# Notebook: an antibody Fv against a Kazal-like domain

One arginine, next to last in the target chain, is the charged landmark of this site: in the starting model an aspartate of the antibody forms a salt bridge with it. Around it lies a mostly uncharged surface of leucine, tyrosine, proline and alanine. The target is a Kazal-like domain-containing protein from Clupeocephala, a large group of bony fishes, and the sequence may be one domain of it. The binder is an antibody Fv, a heavy and a light variable domain. Each effect on binding reported here was computed, from how a structure prediction model judged the interface, and the structures are models too; nothing was measured.

Target: MRAALVLLCLAVLYSADAEDKSRLYRRPACGDMTVTQACPLNYSPVCGNDGTTYPNECALCVHRLETNADILIVKEGRC

Starting design: VH: QVQLVQSGAEVRKPGASVTVSCKTSGYNSDPPELVWVRQAPGQGLEWMGVIYTDVGYSYFAQKFKGRVTLTRDTSTSTVFMELSSLRSDDTAIYYCARVDQIKFGGKIRNRIDFWGQGTLVTVSS VL: DIVMTQSPLSLPVTPGEAASISCRSSQSPPYSSLRIYIDWYLQKPGQSPQLLIYLTSIRNTGVPHRFSGSGSGTEFTLKISRVEAEDVGVYYCMQLWFIITFGQGTKVEIK

Predicted structure:
């Protein structure tokens, strides 16, 4: 009975709700950018998994290069 | 409607810093994307940088990197442009201007629709 | 950077005549479904720049119909069908697709 309850809890943790959230985030399309590249001025915000709202994906890409951080996009729009 | 009101004229010596403020007002003046443009006497318009006041992010024309800082005070709807290590060729009128977003062809496009009155900064020894 | 080159730099006109200002960008967008759209500004003597035309051809609110913009690719034109005395000033083209760059300006004056 306790073993079955533990297995049920583990199965719940392995459900879609317990999946690795990195599969839900998208990887920004940074290409061959350098830290000195200018970005377009468009405001199309994206929310990084670092909790920062970037004004557009290009700005997030520049920040990834400047900090050598693997920042993913949690969602389109503000955090 | 939307208004951008800048701080008054400034005089500085070479090597000093200057700060110009730009206050936005009007019922459609929610956190704007603001650009800064300067114009030396008898010269054309030169873009300096942009601040996205919603998120506080800014970036600059390469010529001004390291000397210009853009900051905001969201409680007063005011943006500040600081230019450091001033030289005599920094003498110019400095403008803030609002970037407006519009729909065109199913996409969001930008235009600069309102300009501040300009702030003369004079750098002389 | 995208360089915007205006021609002519000085344009004396007789009132009632047409005027035409050209603006050329140094680059096209990286793929054919994107286009550079440009804006036109007038800076009257002693004033801030004011928006005349955006998205290459759309007149801003309150701009007289004698102003028209056209162009595609890397070549753009502002036309004034009948120049009036109030049209004197410096005209700038500008692109804001990739950062912001202005043309050098075209000074329009009555001769």
């Amino acid at each position: 009975m306790r073993a079955a309850l533990v297995l049920l809890c583990l199965a719940v943790l392995y459900s879609a709700d317990a999946e690795d959230k990195s599969r839900l985030y998208r990887r920004p399309a940074c290409g061959d950018m350098t830290v000195t590249q200018a970005c377009p001025l468009n405001y199309s915000p994206v929310c990084g998994n670092d909790g920062t709202t970037y004004p557009n994906e290009c700005a997030l890409c520049v920040h990834r290069l400047e900090t050598n951080a693997d920042i993913l996009i949690v969602k389109e729009g503000r955090c | 409607q939307v208004q951008l009101v800048q701080s008054g004229a400034e005089v500085r010596k070479p090597g000093a810093s200057v700060t110009v403020s730009c206050k936005t007002s009007g019922y459609n003046s929610d956190p704007p994307e603001l650009v800064w443009v300067r114009q030396a006497p008898g010269q054309g318009l030169e873009w300096m940088g942009v601040i996205y006041t919603d998120v506080g992010y800014s970036y600059f024309a390469q010529k001004f990197k390291g000397r210009v800082t853009l900051t905001r005070d969201t409680s007063t709807s005011t943006v500040f442009m600081e230019l450091s290590s001033l030289r005599s060729d920094d003498t110019a009128i400095y403008y803030c201007a609002r970037v407006d977003q519009i729909k065109f062809g199913g996409k969001i496009r930008n235009r600069i629709d309102f300009w501040g009155q300009g702030t003369l900064v004079t750098v002389s020894s | 950077d995208i360089v915007m080159t205006q021609s002519p730099l000085s344009l004396p006109v007789t009132p009632g005549e047409a005027a035409s200002i050209s603006c050329r960008s140094s680059q096209s967008p990286p793929y054919s479904s994107l286009r550079i759209y440009i804006d036109w500004y007038l800076q009257k003597p002693g004033q801030s720049p004011q928006l005349l035309i955006y998205l290459t051809s759309i007149r801003n609110t309150g701009v007289p119909h004698r102003f028209s913009g056209s162009g595609s690719g890397t070549e753009f034109t502002l036309k004034i069908s009948r120049v009036e005395a109030e049209d004197v000033g410096v005209y700038y083209c500008m692109q804001l697709w990739f950062i912001i760059t202005f043309g050098q300006g075209t000074k329009v004056e009555i001769k």

Residues are numbered sequentially along each chain. In the starting model, CDR-H2 supplied most of the contacts. Heavy Val50, Tyr52 and Tyr59 packed on the target's Leu41, Tyr57 lay against Pro55 and Ala59, Val55 touched Thr53, and Asp54 engaged Tyr43 and Arg78. Heavy Gln101 in CDR-H3 reached Tyr43, while light Phe98, Ile99 and Ile100 in CDR-L3 covered Ala38, Pro40 and Leu41.

## 1. Heavy Tyr52 to Arg

The replacement of heavy Tyr52 with Arg was predicted to weaken binding, and the starting design remained the current lead. Tyr52, in CDR-H2, had packed on the target's Leu41, Tyr43 and Pro55, and its side chain hydrogen-bonded to the backbone of Leu41. The model gave no reliable placement for the variant, so its new contacts can't be read. A likely reason is that a charged, flexible chain suits this largely greasy patch less well than an aromatic ring.

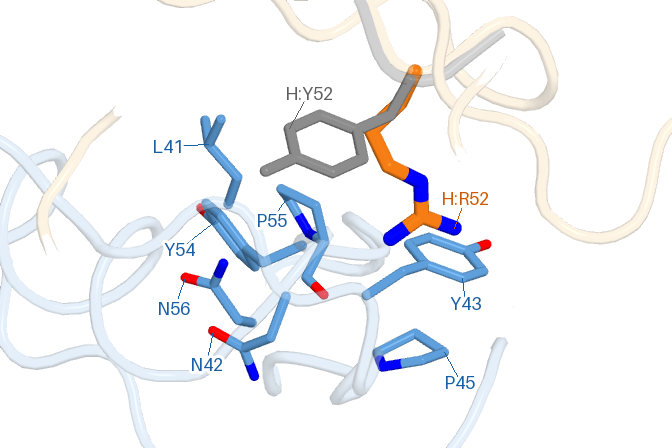
Heavy Tyr52 to Arg, laid onto the earlier design's pose, with the old side chain gray, the new one orange and target residues including Leu41, Tyr43 and Pro55 blue. In every panel, a dashed line is a polar contact in that particular model; the description keeps to bonds found in a majority of the models.

## 2. Heavy Tyr57 to Phe

Replacing heavy Tyr57 with Phe left predicted binding about where it was, and the lead did not change. Both side chains packed on the target's Pro55 and Ala59 from CDR-H2. Tyr57 had made no hydrogen bond there, so its hydroxyl probably contributed little, and the ring was kept.

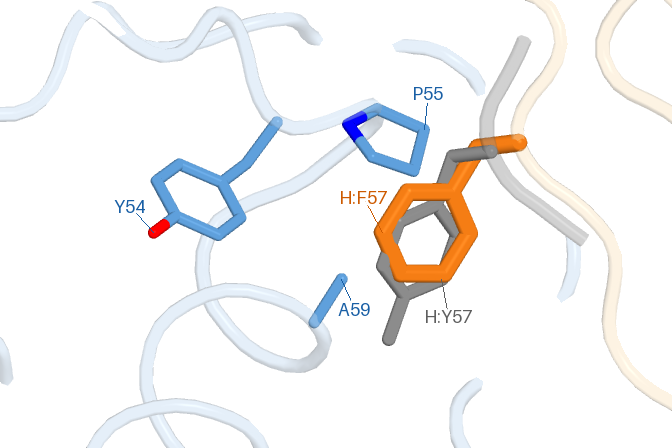
Heavy Tyr57 to Phe, beside the target's Tyr54, Pro55 and Ala59.

## 3. Heavy Tyr59 to Trp with heavy Gln101 to Ile

This paired variant was less likely to bind, by the model, and was not carried forward. Tyr59 in CDR-H2 had packed on the target's Cys39 and Leu41 while its side chain hydrogen-bonded to the backbone of Cys39 and Pro40. Gln101 in CDR-H3 had packed on Tyr43 and hydrogen-bonded to its backbone. With no trustworthy pose for the variant, the new contacts are unknown. Losing two side chains that made hydrogen bonds may have hurt, but the pair doesn't show which replacement mattered.

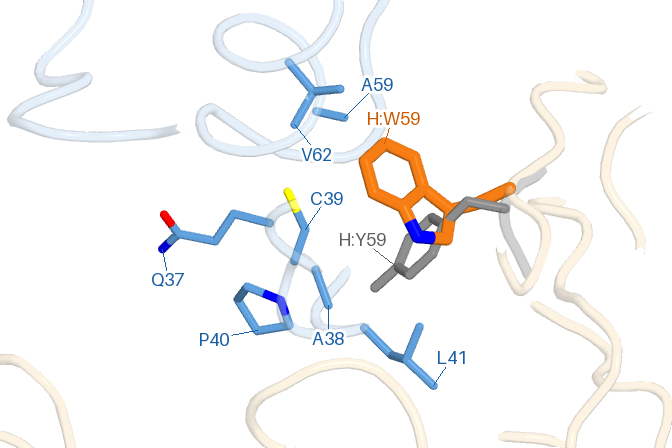
Heavy Tyr59 to Trp, with target residues including Cys39, Pro40 and Leu41.

## 4. Heavy Tyr57 to Asp

Heavy Tyr57 to Asp was predicted to bind far worse than the current lead, still the starting design. The tyrosine had packed on the target's Pro55 and Ala59; the aspartate could not be placed with confidence. Aspartate is small and charged, so it presumably could not replace the broad ring against those two nonpolar residues.

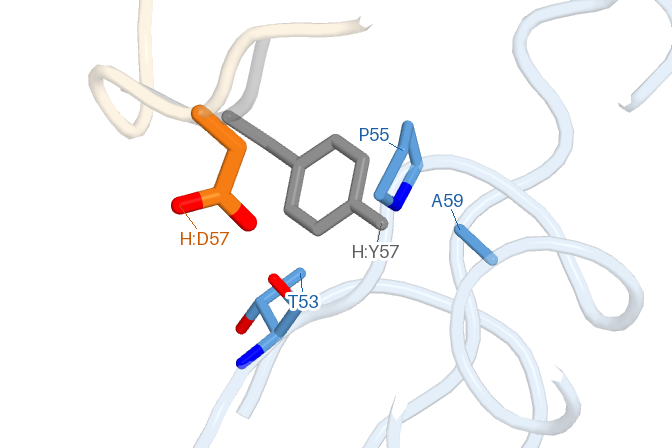
Heavy Tyr57 to Asp, laid onto the earlier design's pose, near the target's Thr53, Pro55 and Ala59.

## 5. Heavy Tyr52 to Phe with light Leu96 to Ile

Together these replacements were predicted to strengthen binding, and the variant became the current lead, carrying both Phe52 and Ile96. Phe52 kept the packing on the target's Leu41, Tyr43 and Pro55 but gave up the tyrosine's hydrogen bond to the backbone of Leu41. In CDR-L3, Leu96 had made no steady contact, whereas Ile96 packed on Leu41. Elsewhere, heavy Val55 now packed on Pro55, and light Trp97 paired backbone to backbone with Leu41. The extra nonpolar packing may have outweighed the lost hydrogen bond, though the two replacements can't be credited separately.

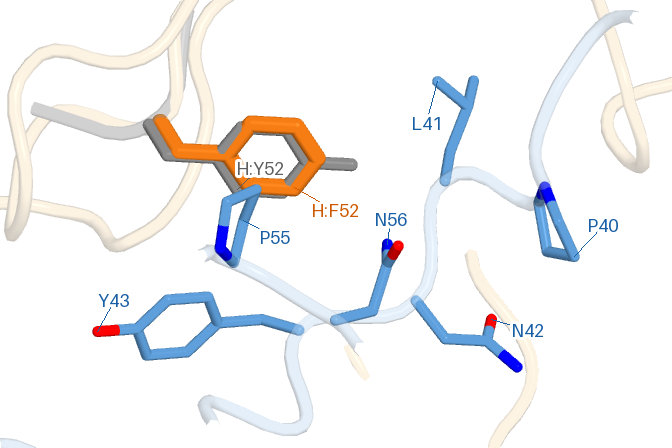
Heavy Tyr52 to Phe, with target residues including Leu41, Tyr43 and Pro55.

## 6. Heavy Asp54 to Thr

Against the new lead, heavy Asp54 to Thr was predicted to weaken binding by a large margin, and it was dropped. Asp54 had hydrogen-bonded to the target's Tyr43, packed on Tyr43 and Arg78, and formed a salt bridge with Arg78, aided by a hydrogen bond from its own backbone to that arginine. The threonine had no dependable pose. Being uncharged, it cannot form the salt bridge, which is probably a large part of the cost.

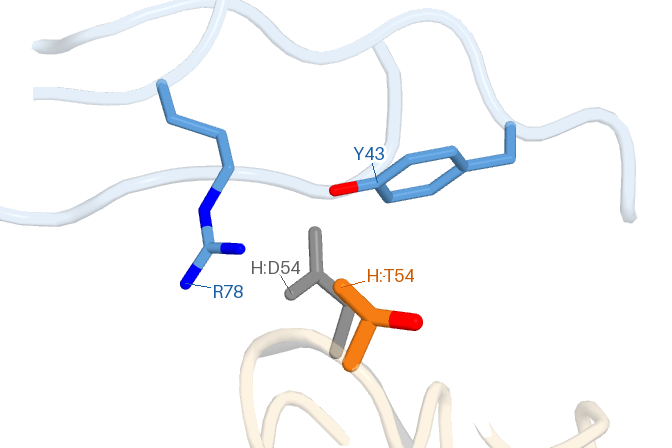
Heavy Asp54 to Thr, facing the target's Tyr43 and Arg78.

## 7. Light Trp97 to Phe

With light Trp97 replaced by Phe, predicted binding was essentially level with the lead, which stayed in place. Trp97, in CDR-L3, had met the target only through backbone pairing with Leu41. That pairing was absent from the variant's model, and Phe97 made just slight contact with Pro40 and Leu41. Since the tryptophan's side chain had no contact of its own, exchanging one aromatic for another likely cost little.

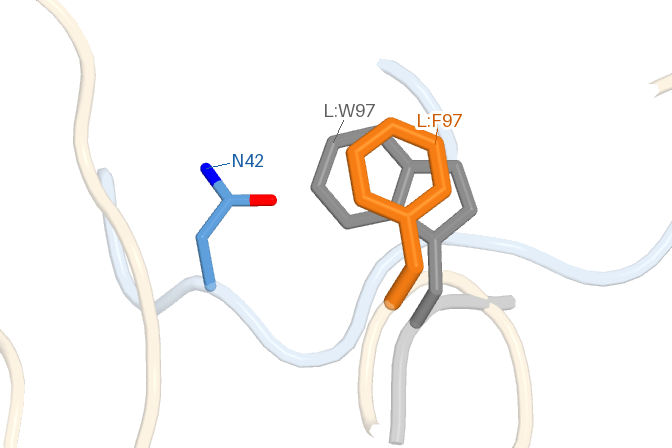
Light Trp97 to Phe, with the target's Asn42.

## 8. Heavy Tyr59 to Arg with heavy Asn110 to Asp

The model expected this pair to bind worse, so neither replacement was kept. Tyr59 had packed on the target's Leu41 and hydrogen-bonded to the backbone of Cys39 and Pro40. Arg59 only grazed several residues, among them Val35, Ala38 and Glu66. In CDR-H3, Asn110 had hydrogen-bonded to Asn42; Asp110 instead bonded to that residue's backbone and packed on Leu41. Light Ile99 gained packing on Ala38, but heavy Asp54 lost its packing on Arg78 and light Trp97 its pairing with Leu41. The loss of tyrosine's firm contacts is a plausible cause, not an isolated one.

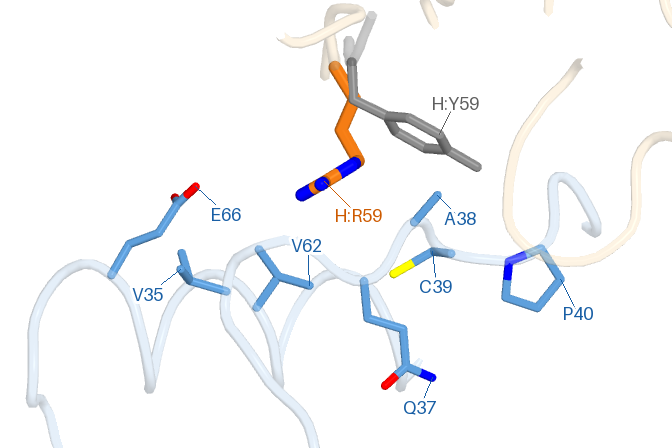
Heavy Tyr59 to Arg, with target residues including Ala38, Cys39, Pro40 and Glu66.

## 9. Heavy Val50 to Thr

Heavy Val50 to Thr was predicted to bind far worse, leaving the lead untouched. Val50 in CDR-H2 had packed on the target's Leu41, and the model found no convincing pose once threonine took its place. The two side chains are close in size, so the likelier problem is threonine's polarity beside a leucine.

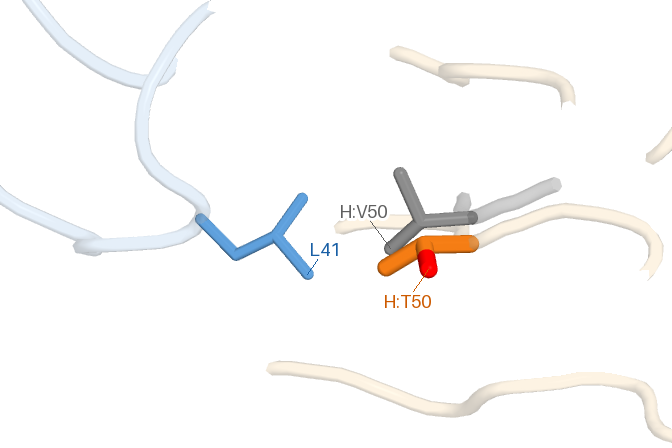
Heavy Val50 to Thr, beside the target's Leu41.

## 10. Heavy Tyr57 to Arg with light Ile100 to Leu

By the model, this variant was much less likely to bind than the lead, and both replacements were left behind. Tyr57 had packed on the target's Pro55 and Ala59, and light Ile100, in CDR-L3, on Leu41. Neither new side chain was confidently placed. Arginine's charge seems a poor match for the surface under Tyr57, but the effect of Leu100 remains unresolved.

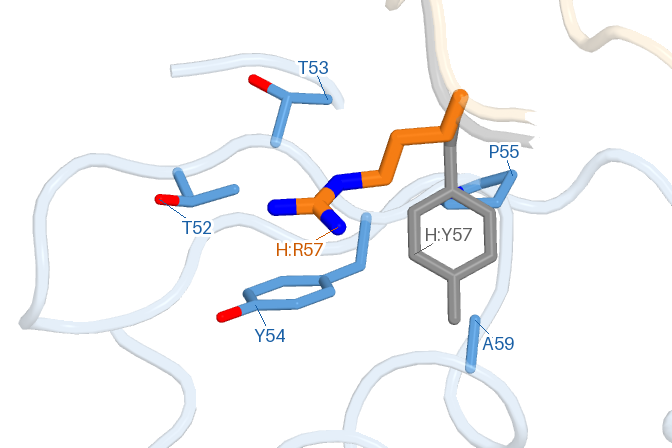
Heavy Tyr57 to Arg, with target residues including Tyr54, Pro55 and Ala59.

## 11. Light Ile99 to Gly

Replacing light Ile99 with Gly was predicted to improve binding, and Gly99 joined Phe52 and Ile96 in the current lead. Ile99 had made only slight contact with the target's Ala38; Gly99 paired backbone to backbone with Cys39. The whole pose shifted. Heavy Tyr57 gained packing on Tyr54, Tyr59 on Cys39 and Gln62 on Thr36, while Val55 lost packing on Pro55, Tyr59 on Leu41, and light Trp97 its pairing with Leu41. With no side chain, glycine may have let the backbones come closer.

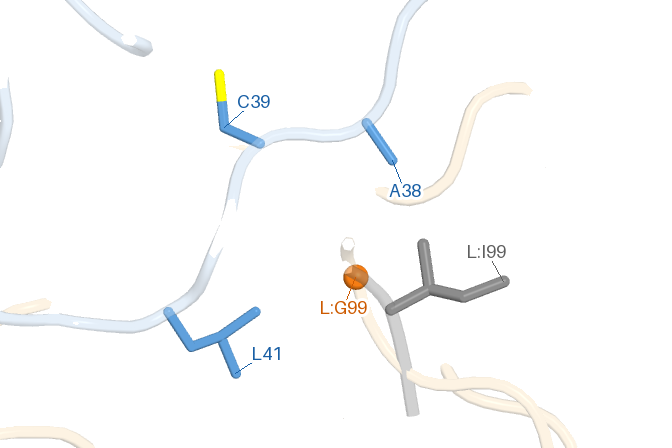
Light Ile99 to Gly, with the target's Ala38, Cys39 and Leu41.

## 12. Heavy Gln101 to Gly

Heavy Gln101 to Gly made no clear difference to predicted binding, and the lead kept its glutamine. Gln101's side chain had hydrogen-bonded to the backbone of the target's Tyr43; Gly101 made no steady contact. Meanwhile, the side chain of heavy Asn110 picked up a hydrogen bond to the backbone of Leu41, which may have offset the loss.

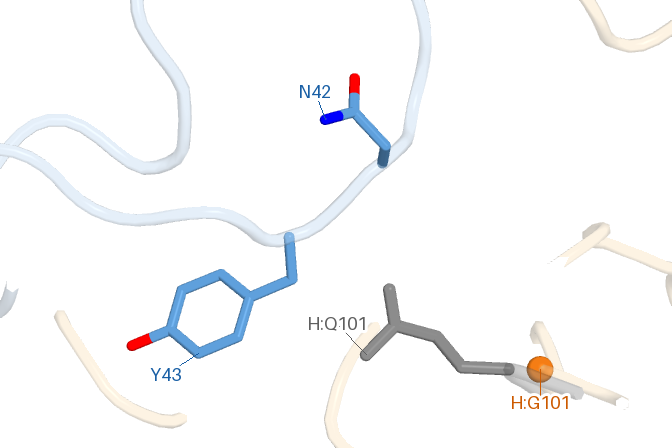
Heavy Gln101 to Gly, near the target's Asn42 and Tyr43.

## 13. Heavy Asp54 to Pro

Heavy Asp54 to Pro was predicted to weaken binding, so Asp54 stayed. The proline still packed on the target's Tyr43, and its backbone hydrogen-bonded to Arg78. Gone were the aspartate's hydrogen bond to Tyr43, its packing on Arg78 and the salt bridge. The missing negative charge again offers the simplest explanation.

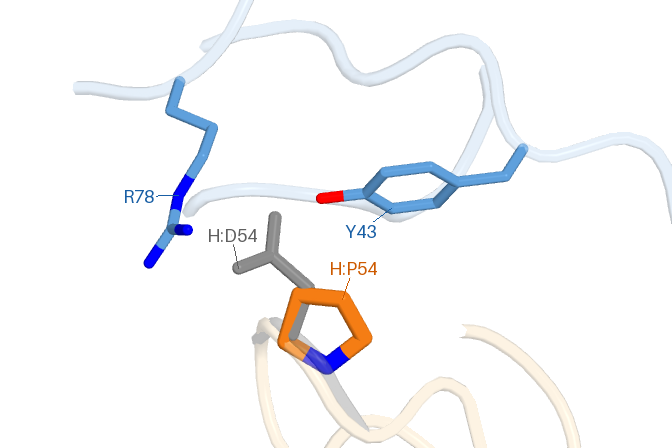
Heavy Asp54 to Pro, facing the target's Tyr43 and Arg78.

## 14. Heavy Asp54 to Glu with heavy Val55 to Ile

This pair was predicted to bind better, and both Glu54 and Ile55 were carried into the current lead. Glu54 reproduced all of the aspartate's contacts: the hydrogen bond to the target's Tyr43, the packing on Tyr43 and Arg78, and the salt bridge with Arg78. Val55 had packed on Tyr43 and Thr53; Ile55 covered those and also Pro55 and Arg78. The larger nonpolar side chain probably helped, but the pair leaves each share of the gain unknown.

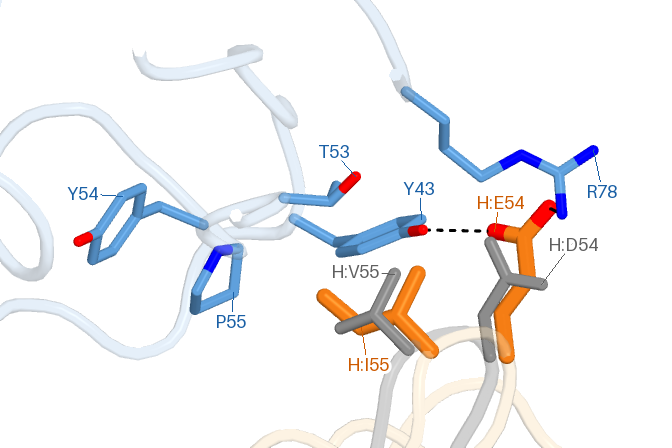
Heavy Asp54 to Glu and Val55 to Ile, with target residues including Tyr43, Thr53, Pro55 and Arg78.

## 15. Heavy Phe52 to Tyr with heavy Ile55 to Leu

The model ranked this variant as a weaker binder than the lead, which kept Phe52 and Ile55. Tyr52 held the same packing on the target's Leu41, Tyr43 and Pro55 and regained the hydrogen bond to the backbone of Leu41. Leu55 touched the same four residues as Ile55. Tyr59's side chain now hydrogen-bonded to the backbone of Gln37 and Cys39 instead of Pro40. Nothing in these contacts explains the decline, and the two replacements were not separated.

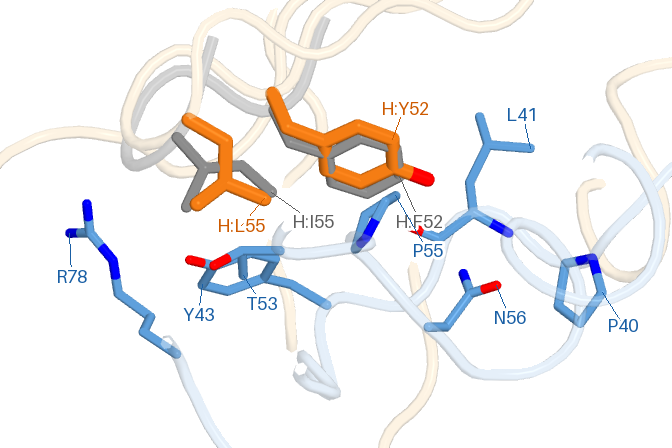
Heavy Phe52 to Tyr and Ile55 to Leu, with target residues including Leu41, Tyr43, Pro55 and Arg78.

## 16. Heavy Asn110 to Pro

Heavy Asn110 to Pro was predicted to bind about as well as the lead, and Asn110 was retained. Asn110 had made only slight contact with the target's Leu41 and Asn42, while Pro110 packed on both. Heavy Gln101 also gained a hydrogen bond to the backbone of Leu41 and packing on Asn42 and Tyr43. Why these additions brought no predicted benefit isn't evident from the contacts.

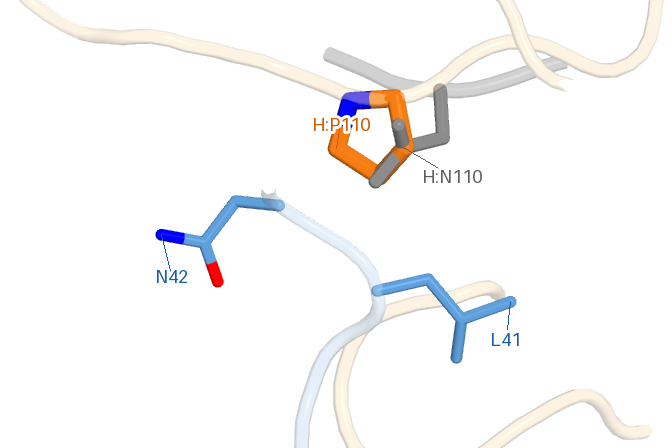
Heavy Asn110 to Pro, beside the target's Leu41 and Asn42.

## The overall best design

The lead from variant 14 finished as the overall best, predicted to bind far better than the starting design. It carries heavy Phe52, Glu54 and Ile55, and light Ile96 and Gly99. Its modelled interface is confident and includes a salt bridge between heavy Lys65 and the target's Glu66.

Final design: VH: QVQLVQSGAEVRKPGASVTVSCKTSGYNSDPPELVWVRQAPGQGLEWMGVIFTEIGYSYFAQKFKGRVTLTRDTSTSTVFMELSSLRSDDTAIYYCARVDQIKFGGKIRNRIDFWGQGTLVTVSS VL: DIVMTQSPLSLPVTPGEAASISCRSSQSPPYSSLRIYIDWYLQKPGQSPQLLIYLTSIRNTGVPHRFSGSGSGTEFTLKISRVEAEDVGVYYCMQIWFGITFGQGTKVEIK

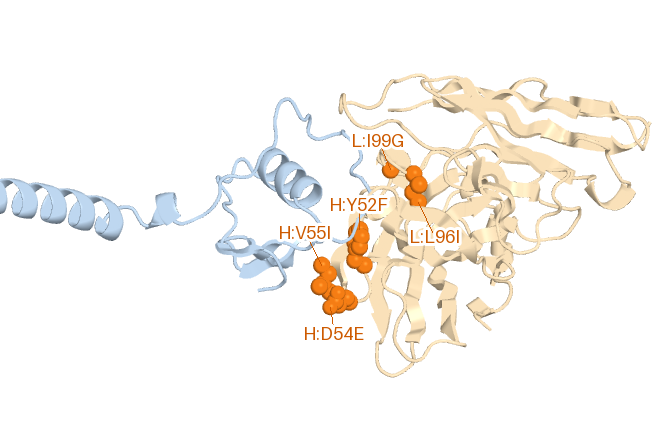
The whole final complex, with the target pale blue, the binder pale orange and the side chains that differ from the start shown as orange spheres.

## What this target wants from a binder

The predictions favor a CDR-H2 that is mostly nonpolar and aromatic, with one acid aimed at the target's Arg78. Position 54 needs that negative charge: Thr and Pro both fell short, while Glu kept the contacts and arrived in an improved pair.

Heavy 50 favors Val against Leu41, and the polar Thr is one to avoid. Heavy 52 wants an aromatic ring over Leu41, Tyr43 and Pro55. Arg did worse there; Phe appears preferable to Tyr, but only from paired replacements. Heavy 57 also wants a ring, with Tyr and Phe about equal. Asp was much worse, as was Arg in a pair. Tyr remains the best-supported choice at heavy 59, although Trp and Arg were each tried alongside another replacement. At heavy 55, Ile looks suitable, again on paired evidence.

In CDR-L3, Gly99 has the clearest support, having improved the prediction on its own. Ile96 came in with Phe52, so its share is uncertain, and the effect of Leu at light 100 is still open. Light 97 and heavy 101 and 110 tolerated single replacements, which makes them less promising places to seek large gains.